# Nanobody mutations against a Streptomyces Knr4/Smi1-like protein

The binder covers a mixed surface of loops, strands and helices on a Knr4/Smi1-like domain-containing protein from Streptomyces. Aromatic and aliphatic side chains lie there alongside several acidic ones.

Target sequence, possibly a single domain of the protein: MNDHLMGDEAAAQVWAAWARIETWMAAHAPGSLATVRPAATEKQITAAETELGVRLPPALRAWYLLHDGSVGTRTDDFQDTTDGSLVTNPEWRKTAWLPPCYAWYQLDRMVTKWQVRTTPEGGGHDRAHLPLAVTAGDTWSGLFMDADPERATFGRMAAWSIGALDHVGTSAFTLPQWLEEIASALEEGRCLRDANGADMPDLWPHLDEEDGALAWGDPEVMEEEDWTVHRGSR

Starting nanobody (VHH): QVQLQESGGGLVQAGGSLRLSCTTSGFTSGFDYMSWFRQAPGEEREFVGRIFVPVGYTRYADSVKGRFTISRDNAKNTFYLQMNSLKTEDTAVYYCAARSLFDPDGYWGQGTQVTVSS

Folding the sequences together gives this model.
């Protein structure tokens, strides 16, 4: 009973925040918006949950019911180049629009990454930690969510990397909080704020008009790389 | 949790070069930014430079721009600070630090001493 009511509230919050993001991206970053996939079906979500052995938290489930991640999140899109550069996907400029530089995994890729991470060879990571996004420049890091409903950190997110111990703070963003902060930063044309409300001046929204792309970064760095900072008027 | 360790410090004459290393002890980085800071005796800690880890973009303090370069070796999970044309005012303990959007307090190394003699 109570979990269903929490699920409806979380779903409503995700949908409201995503509608704001989608509206903004349609106007300012249509190339990046075009990378999101069609909605996952209930059957696809149930199949993923069967493979994972855990239920998706209600907020994450609600988000996948809007879109089944983004294109260009295949593992091979993010392998190192032969010269050892950090960027393995030259099209990352459109696909890594989630701050700081994440591409949203489609469900089957999330499950595949989870299978790798939870083996002893992949680091023996917690089976309840769902890797929902991957860093555009490599496949060694990304964003995960704690899916264990018995934990104080249920539904909270943190960065992961291959070989690192995962840590989720009890004050870390939930998915609705994260999407709401993204939406607000885009609409206001300001840097992101962390989960405690402090400005992160290294994470401003930037646009590439040629590709219709959105990325996040430090204006002094990004503008040398031909991005245009998006700053709001007052 | 994640452990950062600096190495490569030492004594060098002005005009010389050093290469510092920052290794994530047994782990790959989950960081958005990897930064170098320095602190001279009796001074506040000073930003030196940082790398935006996913795509390799860098930013430097004006005092070191053009002389210092940050890079990453993916195969070794190691970040470097190449310091060229060193000046006596570069004398300090150098720290690497990492942080992400989801853990803004971040992680710090213990520091490595760089001494530039005239």
């Amino acid at each position: 009973m109570n979990d269903h009511l929490m699920g409806d509230e979380a779903a409503a919050q995700v949908w409201a925040a995503w509608a704001r993001i989608e509206t903004w991206m349609a106007a300012h970053a249509p190339g990046s918006l075009a990378t999101v996939r069609p909605a996952a079906t209930e059957k696809q979500i149930t199949a993923a949950e069967t493979e994972l052995g855990v239920r998706l938290p209600p907020a994450l489930r609600a988000w996948y019911l809007l879109h089944d991640g983004s294109v260009g999140t295949r593992t091979d899109d993010f392998q190192d180049t032969t010269d050892g550069s950090l960027v393995t996907n030259p099209e990352w400029r459109k696909t890594a629009w989630l701050p700081p530089c994440y591409a949203w995994y489609q469900l089957d890729r999330m499950v595949t990454k989870w299978q790798v991470r939870t083996t002893p060879e992949g680091g023996g990571h917690d089976r309840a930690h769902l890797p929902l996004a991957v860093t555009a420049g490599d496949t060694w890091s990304g964003l995960f969510m704690d899916a264990d409903p018995e934990r104080a950190t249920f539904g909270r997110m943190a960065a992961w990397s291959i070989g690192a111990l995962d840590h989720v703070g009890t004050s870390a963003f939930t998915l609705p909080q994260w999407l709401e902060e993204i939406a607000s930063a885009l609409e206001e044309g300001r840097c992101l704020r962390d989960a405690n409300g402090a400005d992160m001046p290294d994470l401003w929204p930037h646009l590439d008009e040629e590709d219709g792309a959105l990325a996040w970064g430090d204006p002094e760095v990004m503008e040398e790389e031909d991005w245009t900072v998006h700053r709001g008027s007052r | 949790q994640v452990q950062l360790q600096e190495s490569g410090g030492g004594l060098v004459q002005a005009g010389g070069s050093l290469r510092l290393s920052c290794t994530t002890s047994g782990f790959t980085s989950g960081f958005d930014y990897m930064s170098w800071f320095r602190q001279a005796p009796g001074e506040e800690r000073e930003f030196v430079g940082r790398i935006f880890v996913p795509v390799g973009y860098t930013r430097y303090a004006d005092s070191v721009k053009g002389r210092f370069t940050i890079s990453r070796d993916n195969a070794k999970n190691t970040f470097y600070l190449q310091m060229n044309s060193l000046k006596t005012e570069d004398t300090a303990v150098y720290y690497c630090a990492a942080r992400s959007l989801f853990d803004p307090d971040g992680y710090w190394g213990q520091g490595t001493q760089v001494t530039v003699s005239s």

Residues are numbered sequentially along each chain, without an antibody numbering scheme. All structures, and all judgments of whether a mutation strengthens, weakens or maintains binding, are computed rather than measured. Each trial is compared with its parent, the best design up to that point.

## Trial 1: Y57->L and P104->K

Binder Y57, in CDR2, lies against target W92, V221, M222 and E225 and hydrogen-bonds to W227. Binder P104, in CDR3, rests on target D194. For this variant, predicted binding deteriorates, and the starting design remains the parent.

The variant cannot be placed reliably on the target. Leucine may be too short and nonpolar for this partly acidic patch, but the loss of proline's rigidity could also be responsible.

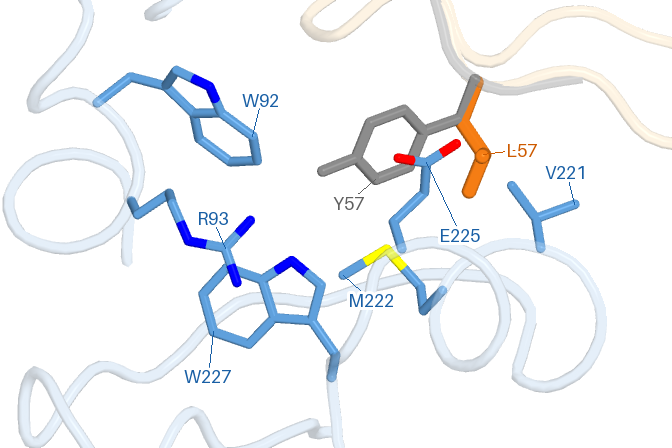
Y57->L overlaid on the parent's pose, with the old side chain gray, the new one orange, and target residues including W92, V221, M222, E225 and W227 blue. Dashes in these pictures mark polar contacts in a single prediction; only those that persist from model to model count as bonds in the text.

## Trial 2: V55->L

Binder V55, in CDR2, touches target V87 and W92. Introduced into the parent, V55->L produces essentially no net change in computed binding and is not kept.

The leucine's contacts are uncertain, but the position appears to tolerate a slightly larger aliphatic side chain.

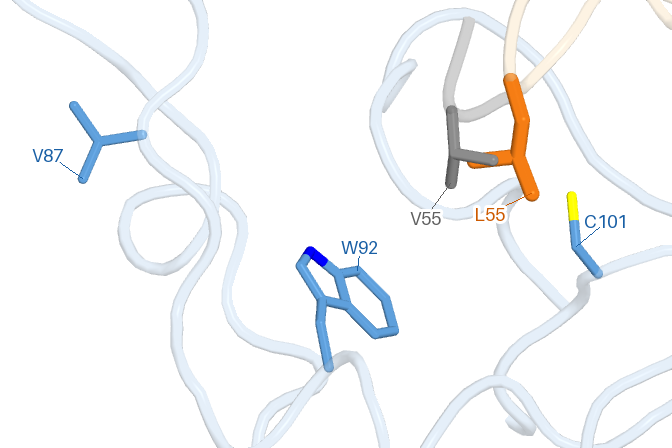
V55->L with target V87, W92 and C101.

## Trial 3: G30->F and F52->N

Binder G30, in CDR1, makes a backbone hydrogen bond to target S161, while binder F52, in CDR2, sits against target P100 and C101. Together the mutations give a lower predicted affinity, so the parent stays.

No dependable model of the complex emerges. Phenylalanine may crowd the glycine site, asparagine may give up useful nonpolar contact, or both.

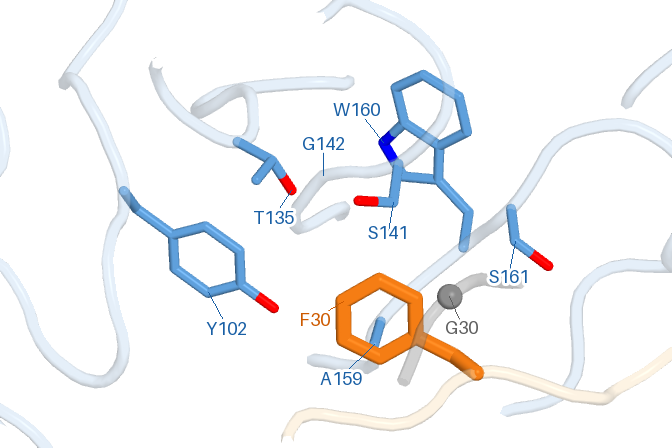
G30->F with target residues including Y102, A159, W160 and S161.

## Trial 4: F27->I and R59->G

Binder F27, in CDR1, contacts target G163 and A164. Binder R59, in CDR2, lies along target E220 and V221 and forms a salt bridge with E220. For this variant, modelled binding persists about unchanged, and neither mutation is carried forward.

Binder I27 still meets target A164, while G59 only grazes target V221. Binder R99 gains contact with target M200, but the hydrogen bond from binder Y57 to target W227 and the salt bridge from binder R72 to target D138 disappear. These polar links may be dispensable, or gains may offset losses.

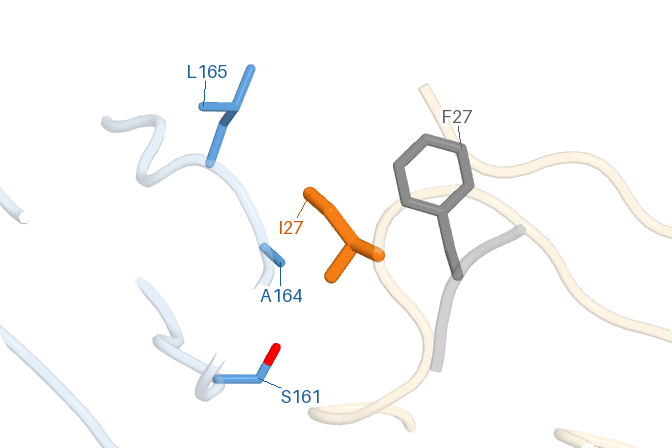
F27->I with target S161, A164 and L165, the parent overlaid on the variant's pose.

## Trial 5: G30->R and V55->D

Charges replace binder G30, whose backbone bonds to target S161, and binder V55, which touches target V87 and W92. In the parent, the pair produces a predicted loss in binding and is dropped.

How this variant sits is unclear. Arginine may not fit where glycine does, and aspartate would shed water at a cost beside nonpolar residues, but the two effects cannot be separated.

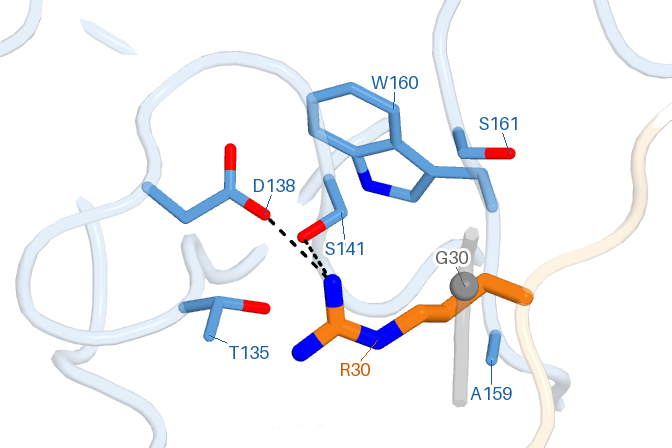
G30->R with target residues including D138, A159, W160 and S161.

## Trial 6: V55->L and Y57->R

Binder V55 meets target V87 and W92, and binder Y57 spans target W92, V221, M222, E225 and W227. With both replaced, the computed affinity is improved, and this variant becomes the parent.

The binder shifts on the target. Its L55 now touches target C101, and its R57 lies against target V221 and M222 while forming a salt bridge with E225. Binder R99 gains a salt bridge to target D194 and contact with M200, binder P104 reaches target N196, and binder R72 loses its bridge to target D138.

Since V55->L alone is neutral, arginine probably drives the gain, perhaps helped by the leucine. Its long stem can cover nonpolar residues while its charged tip pairs with glutamate.

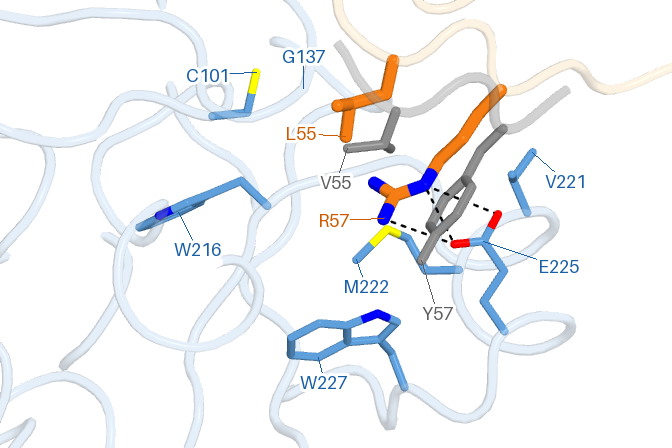
Y57->R and V55->L with target residues including C101, V221, M222 and E225.

## Trial 7: R50->E and R59->Y

Both CDR2 arginines form salt bridges in the parent, R50 with target D202 and R59 with target D218 and E220. For this variant, predicted binding deteriorates sharply, and both arginines are retained.

No trustworthy binding geometry is found. Repulsion between binder E50 and target D202 is a plausible cause, especially as R59 is removed without a net penalty in trial 4. That trial has a different parent and a second mutation, however, so R59->Y may contribute too.

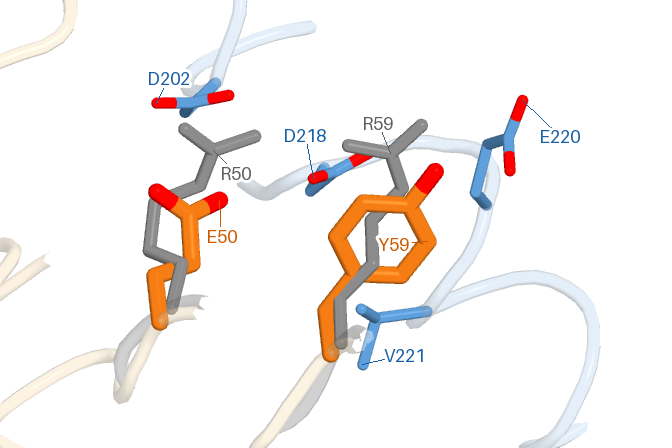
R50->E and R59->Y overlaid on the parent's pose, with target D202, D218, E220 and V221.

## Trial 8: Y33->I

Binder Y33, in CDR1, touches target D202 and L203 and hydrogen-bonds to the D202 backbone. Introduced into the parent, Y33->I produces no clear change in expected binding and is not adopted.

Isoleucine keeps contact with target D202 without the hydrogen bond, and binder F52 trades target C101 for L203. The hydroxyl therefore seems unnecessary, possibly because neighboring packing compensates.

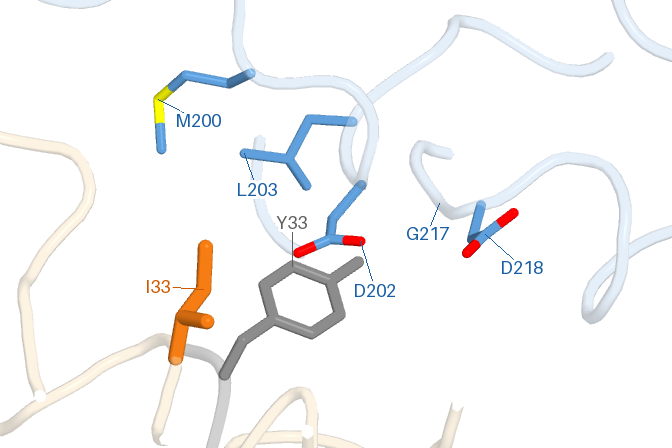
Y33->I with target residues including M200, D202 and L203.

## Trial 9: F102->L

Binder F102, in CDR3, nestles among target Y102, L143, M157, A158, F173 and W178. With leucine here, the predicted affinity is compromised, so phenylalanine stays.

The new contacts cannot be assigned with confidence. Leucine is also hydrophobic, which suggests that this pocket needs the size or flat face of an aromatic ring.

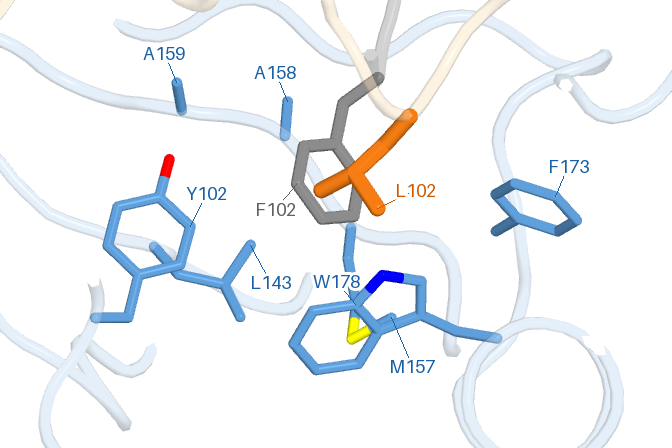
Binder F102->L with target residues including Y102, L143, M157, F173 and W178.

## Trial 10: L101->V

Binder L101, in CDR3, contacts target P99, F173, M200 and L203. For the L101->V variant, binding is predicted to stay much the same, and the parent is kept.

Valine touches target P100, M200 and L203, while binder Y33 loses target L203 and binder R99 loses target M200. This nonpolar patch appears to accept a smaller aliphatic group.

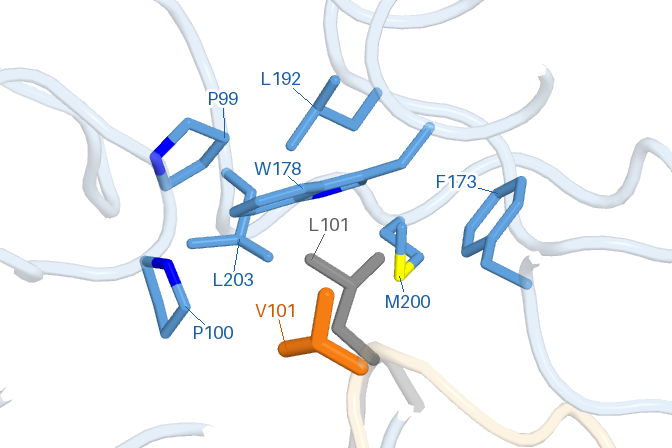
L101->V with target residues including P99, P100, F173, M200 and L203.

## Trial 11: G30->D

Binder G30 now only brushes target S161 and A164. Placed in the parent, G30->D produces a loss in computed binding and is discarded.

The variant's placement is unresolved. Aromatic, basic and acidic replacements have each appeared in poorer designs, although only this one is tested alone. Limited space or a need for glycine's backbone flexibility would fit all three.

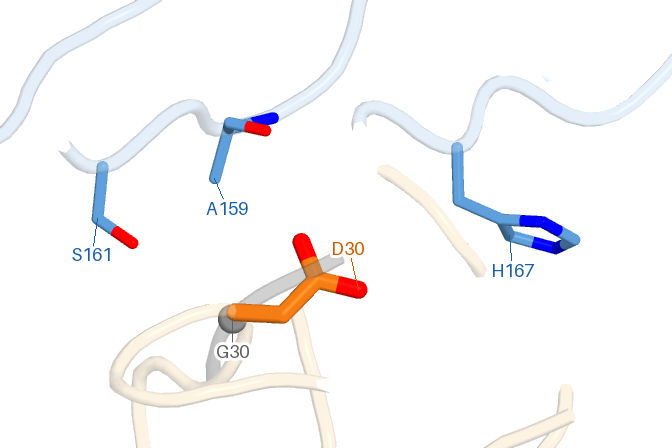
G30->D with target A159, S161 and H167.

## Trial 12: F27->R and R99->Y

Binder F27 rests on target L165. Binder R99, in CDR3, forms a salt bridge with target D194 and touches M200. The two mutations give an improved modelled affinity, and both pass into the new parent.

Binder R27 keeps the contact with target L165. Binder Y99 still touches target M200 and exchanges the salt bridge for a hydrogen bond to target D202, while binder P104 loses target N196. Tyrosine may suit the adjacent nonpolar and acidic groups, and arginine may suit a generally acidic target, but neither mutation can be credited alone.

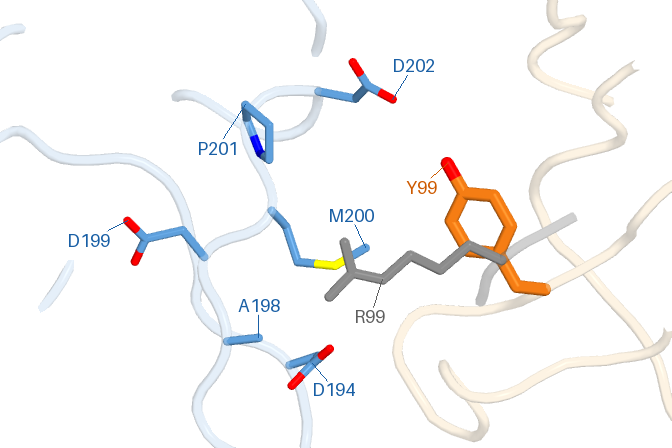
R99->Y with target residues including D194, M200 and D202.

## Trial 13: S100->I

Binder S100, in CDR3, makes only glancing contact with target A159. For the S100->I variant, predicted binding falls steeply, and serine is retained.

There is no reliable bound model, and so slight a contact does not explain the loss. A bulky, branched side chain might distort the loop that presents binder L101 and F102.

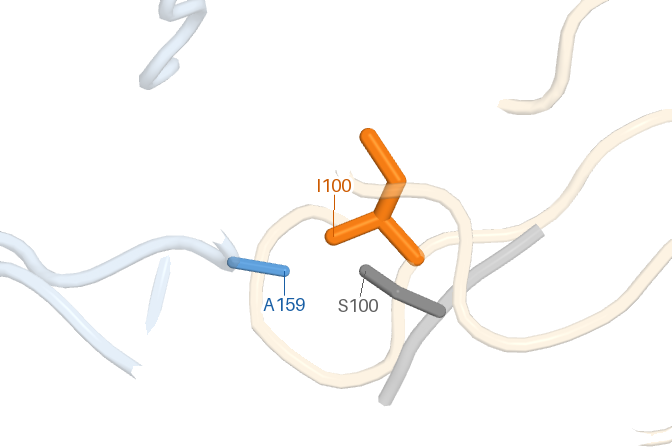
S100->I with target A159.

## Trial 14: F31->L and L55->I

Binder F31, in CDR1, has no consistent contact with the target, and binder L55 touches target C101. Introduced into the parent, the pair produces a large loss in predicted binding, and neither is kept.

The bound arrangement is uncertain, and the parent's contacts offer little explanation. Binder F31 may support its loop from within, or isoleucine may fit poorly at position 55, although both valine and leucine are tolerated there in the starting design.

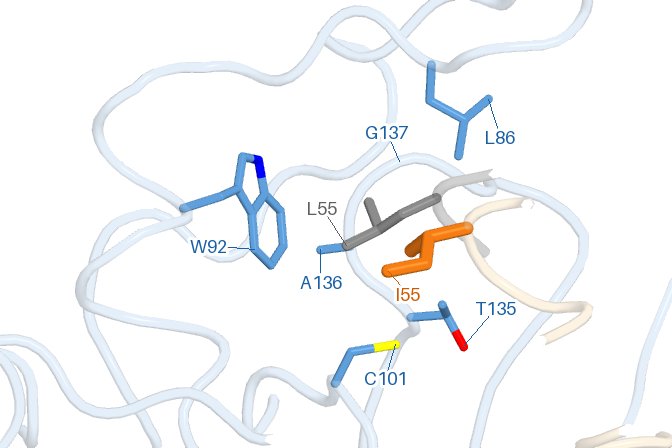
L55->I with target residues including W92, C101 and T135.

## Trial 15: Y33->W

In this parent, binder Y33 lies against target D202 and hydrogen-bonds to its backbone. Y33->W gives a higher computed affinity and is carried forward.

Tryptophan gives up the hydrogen bond but spreads across target P100, M200, D202 and L203, and binder L101 gains contact with target L192. Broader packing is the likely benefit, consistent with the smaller isoleucine bringing no gain.

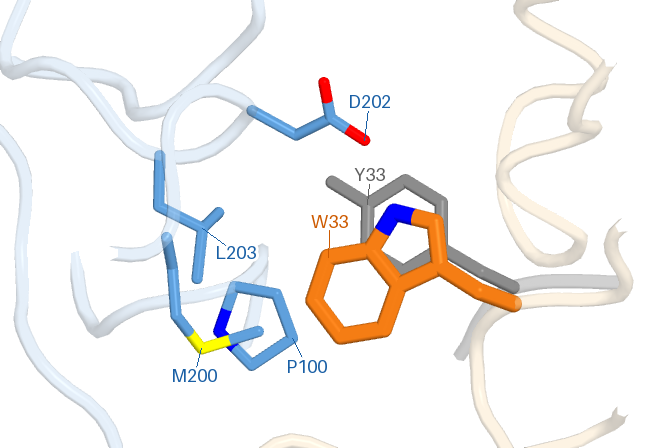
Y33->W with target P100, M200, D202 and L203.

## The design with F27->R, Y33->W, V55->L, Y57->R and R99->Y

The trial 15 variant is the best overall. It is predicted to bind far better than the starting nanobody, with moderate confidence in the modelled interface.

Final sequence: QVQLQESGGGLVQAGGSLRLSCTTSGRTSGFDWMSWFRQAPGEEREFVGRIFVPLGRTRYADSVKGRFTISRDNAKNTFYLQMNSLKTEDTAVYYCAAYSLFDPDGYWGQGTQVTVSS

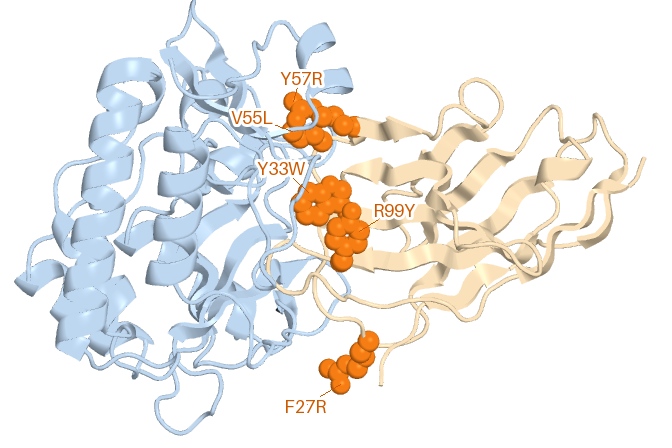
The whole final complex, with the target pale blue, the binder pale orange and the side chains that differ from the start as orange spheres.

## What this target wants from a binder

The predictions favor an aromatic core. Binder F102 fills the pocket around target L143, M157, F173 and W178, and a broad ring at binder position 33 covers target P100, M200 and L203. Nearby, binder position 101 accepts leucine or valine. Binder F52 and P54 cover target C101, though neither is tested alone.

They also favor positive charge facing the target's acidic residues, with binder R57 at target E225 and binder R50 at target D202. Binder R59 pairs with target D218 and E220, but the evidence that it is needed is weaker. Binder R27 and Y99 are supported only as a pair.

The predictions disfavor replacing binder G30, putting a bulky residue such as isoleucine at S100, or shrinking F102 to leucine. They weigh strongly against R50->E with R59->Y, and against F31->L with L55->I. Loop residues that scarcely meet the target can still matter greatly to predicted binding.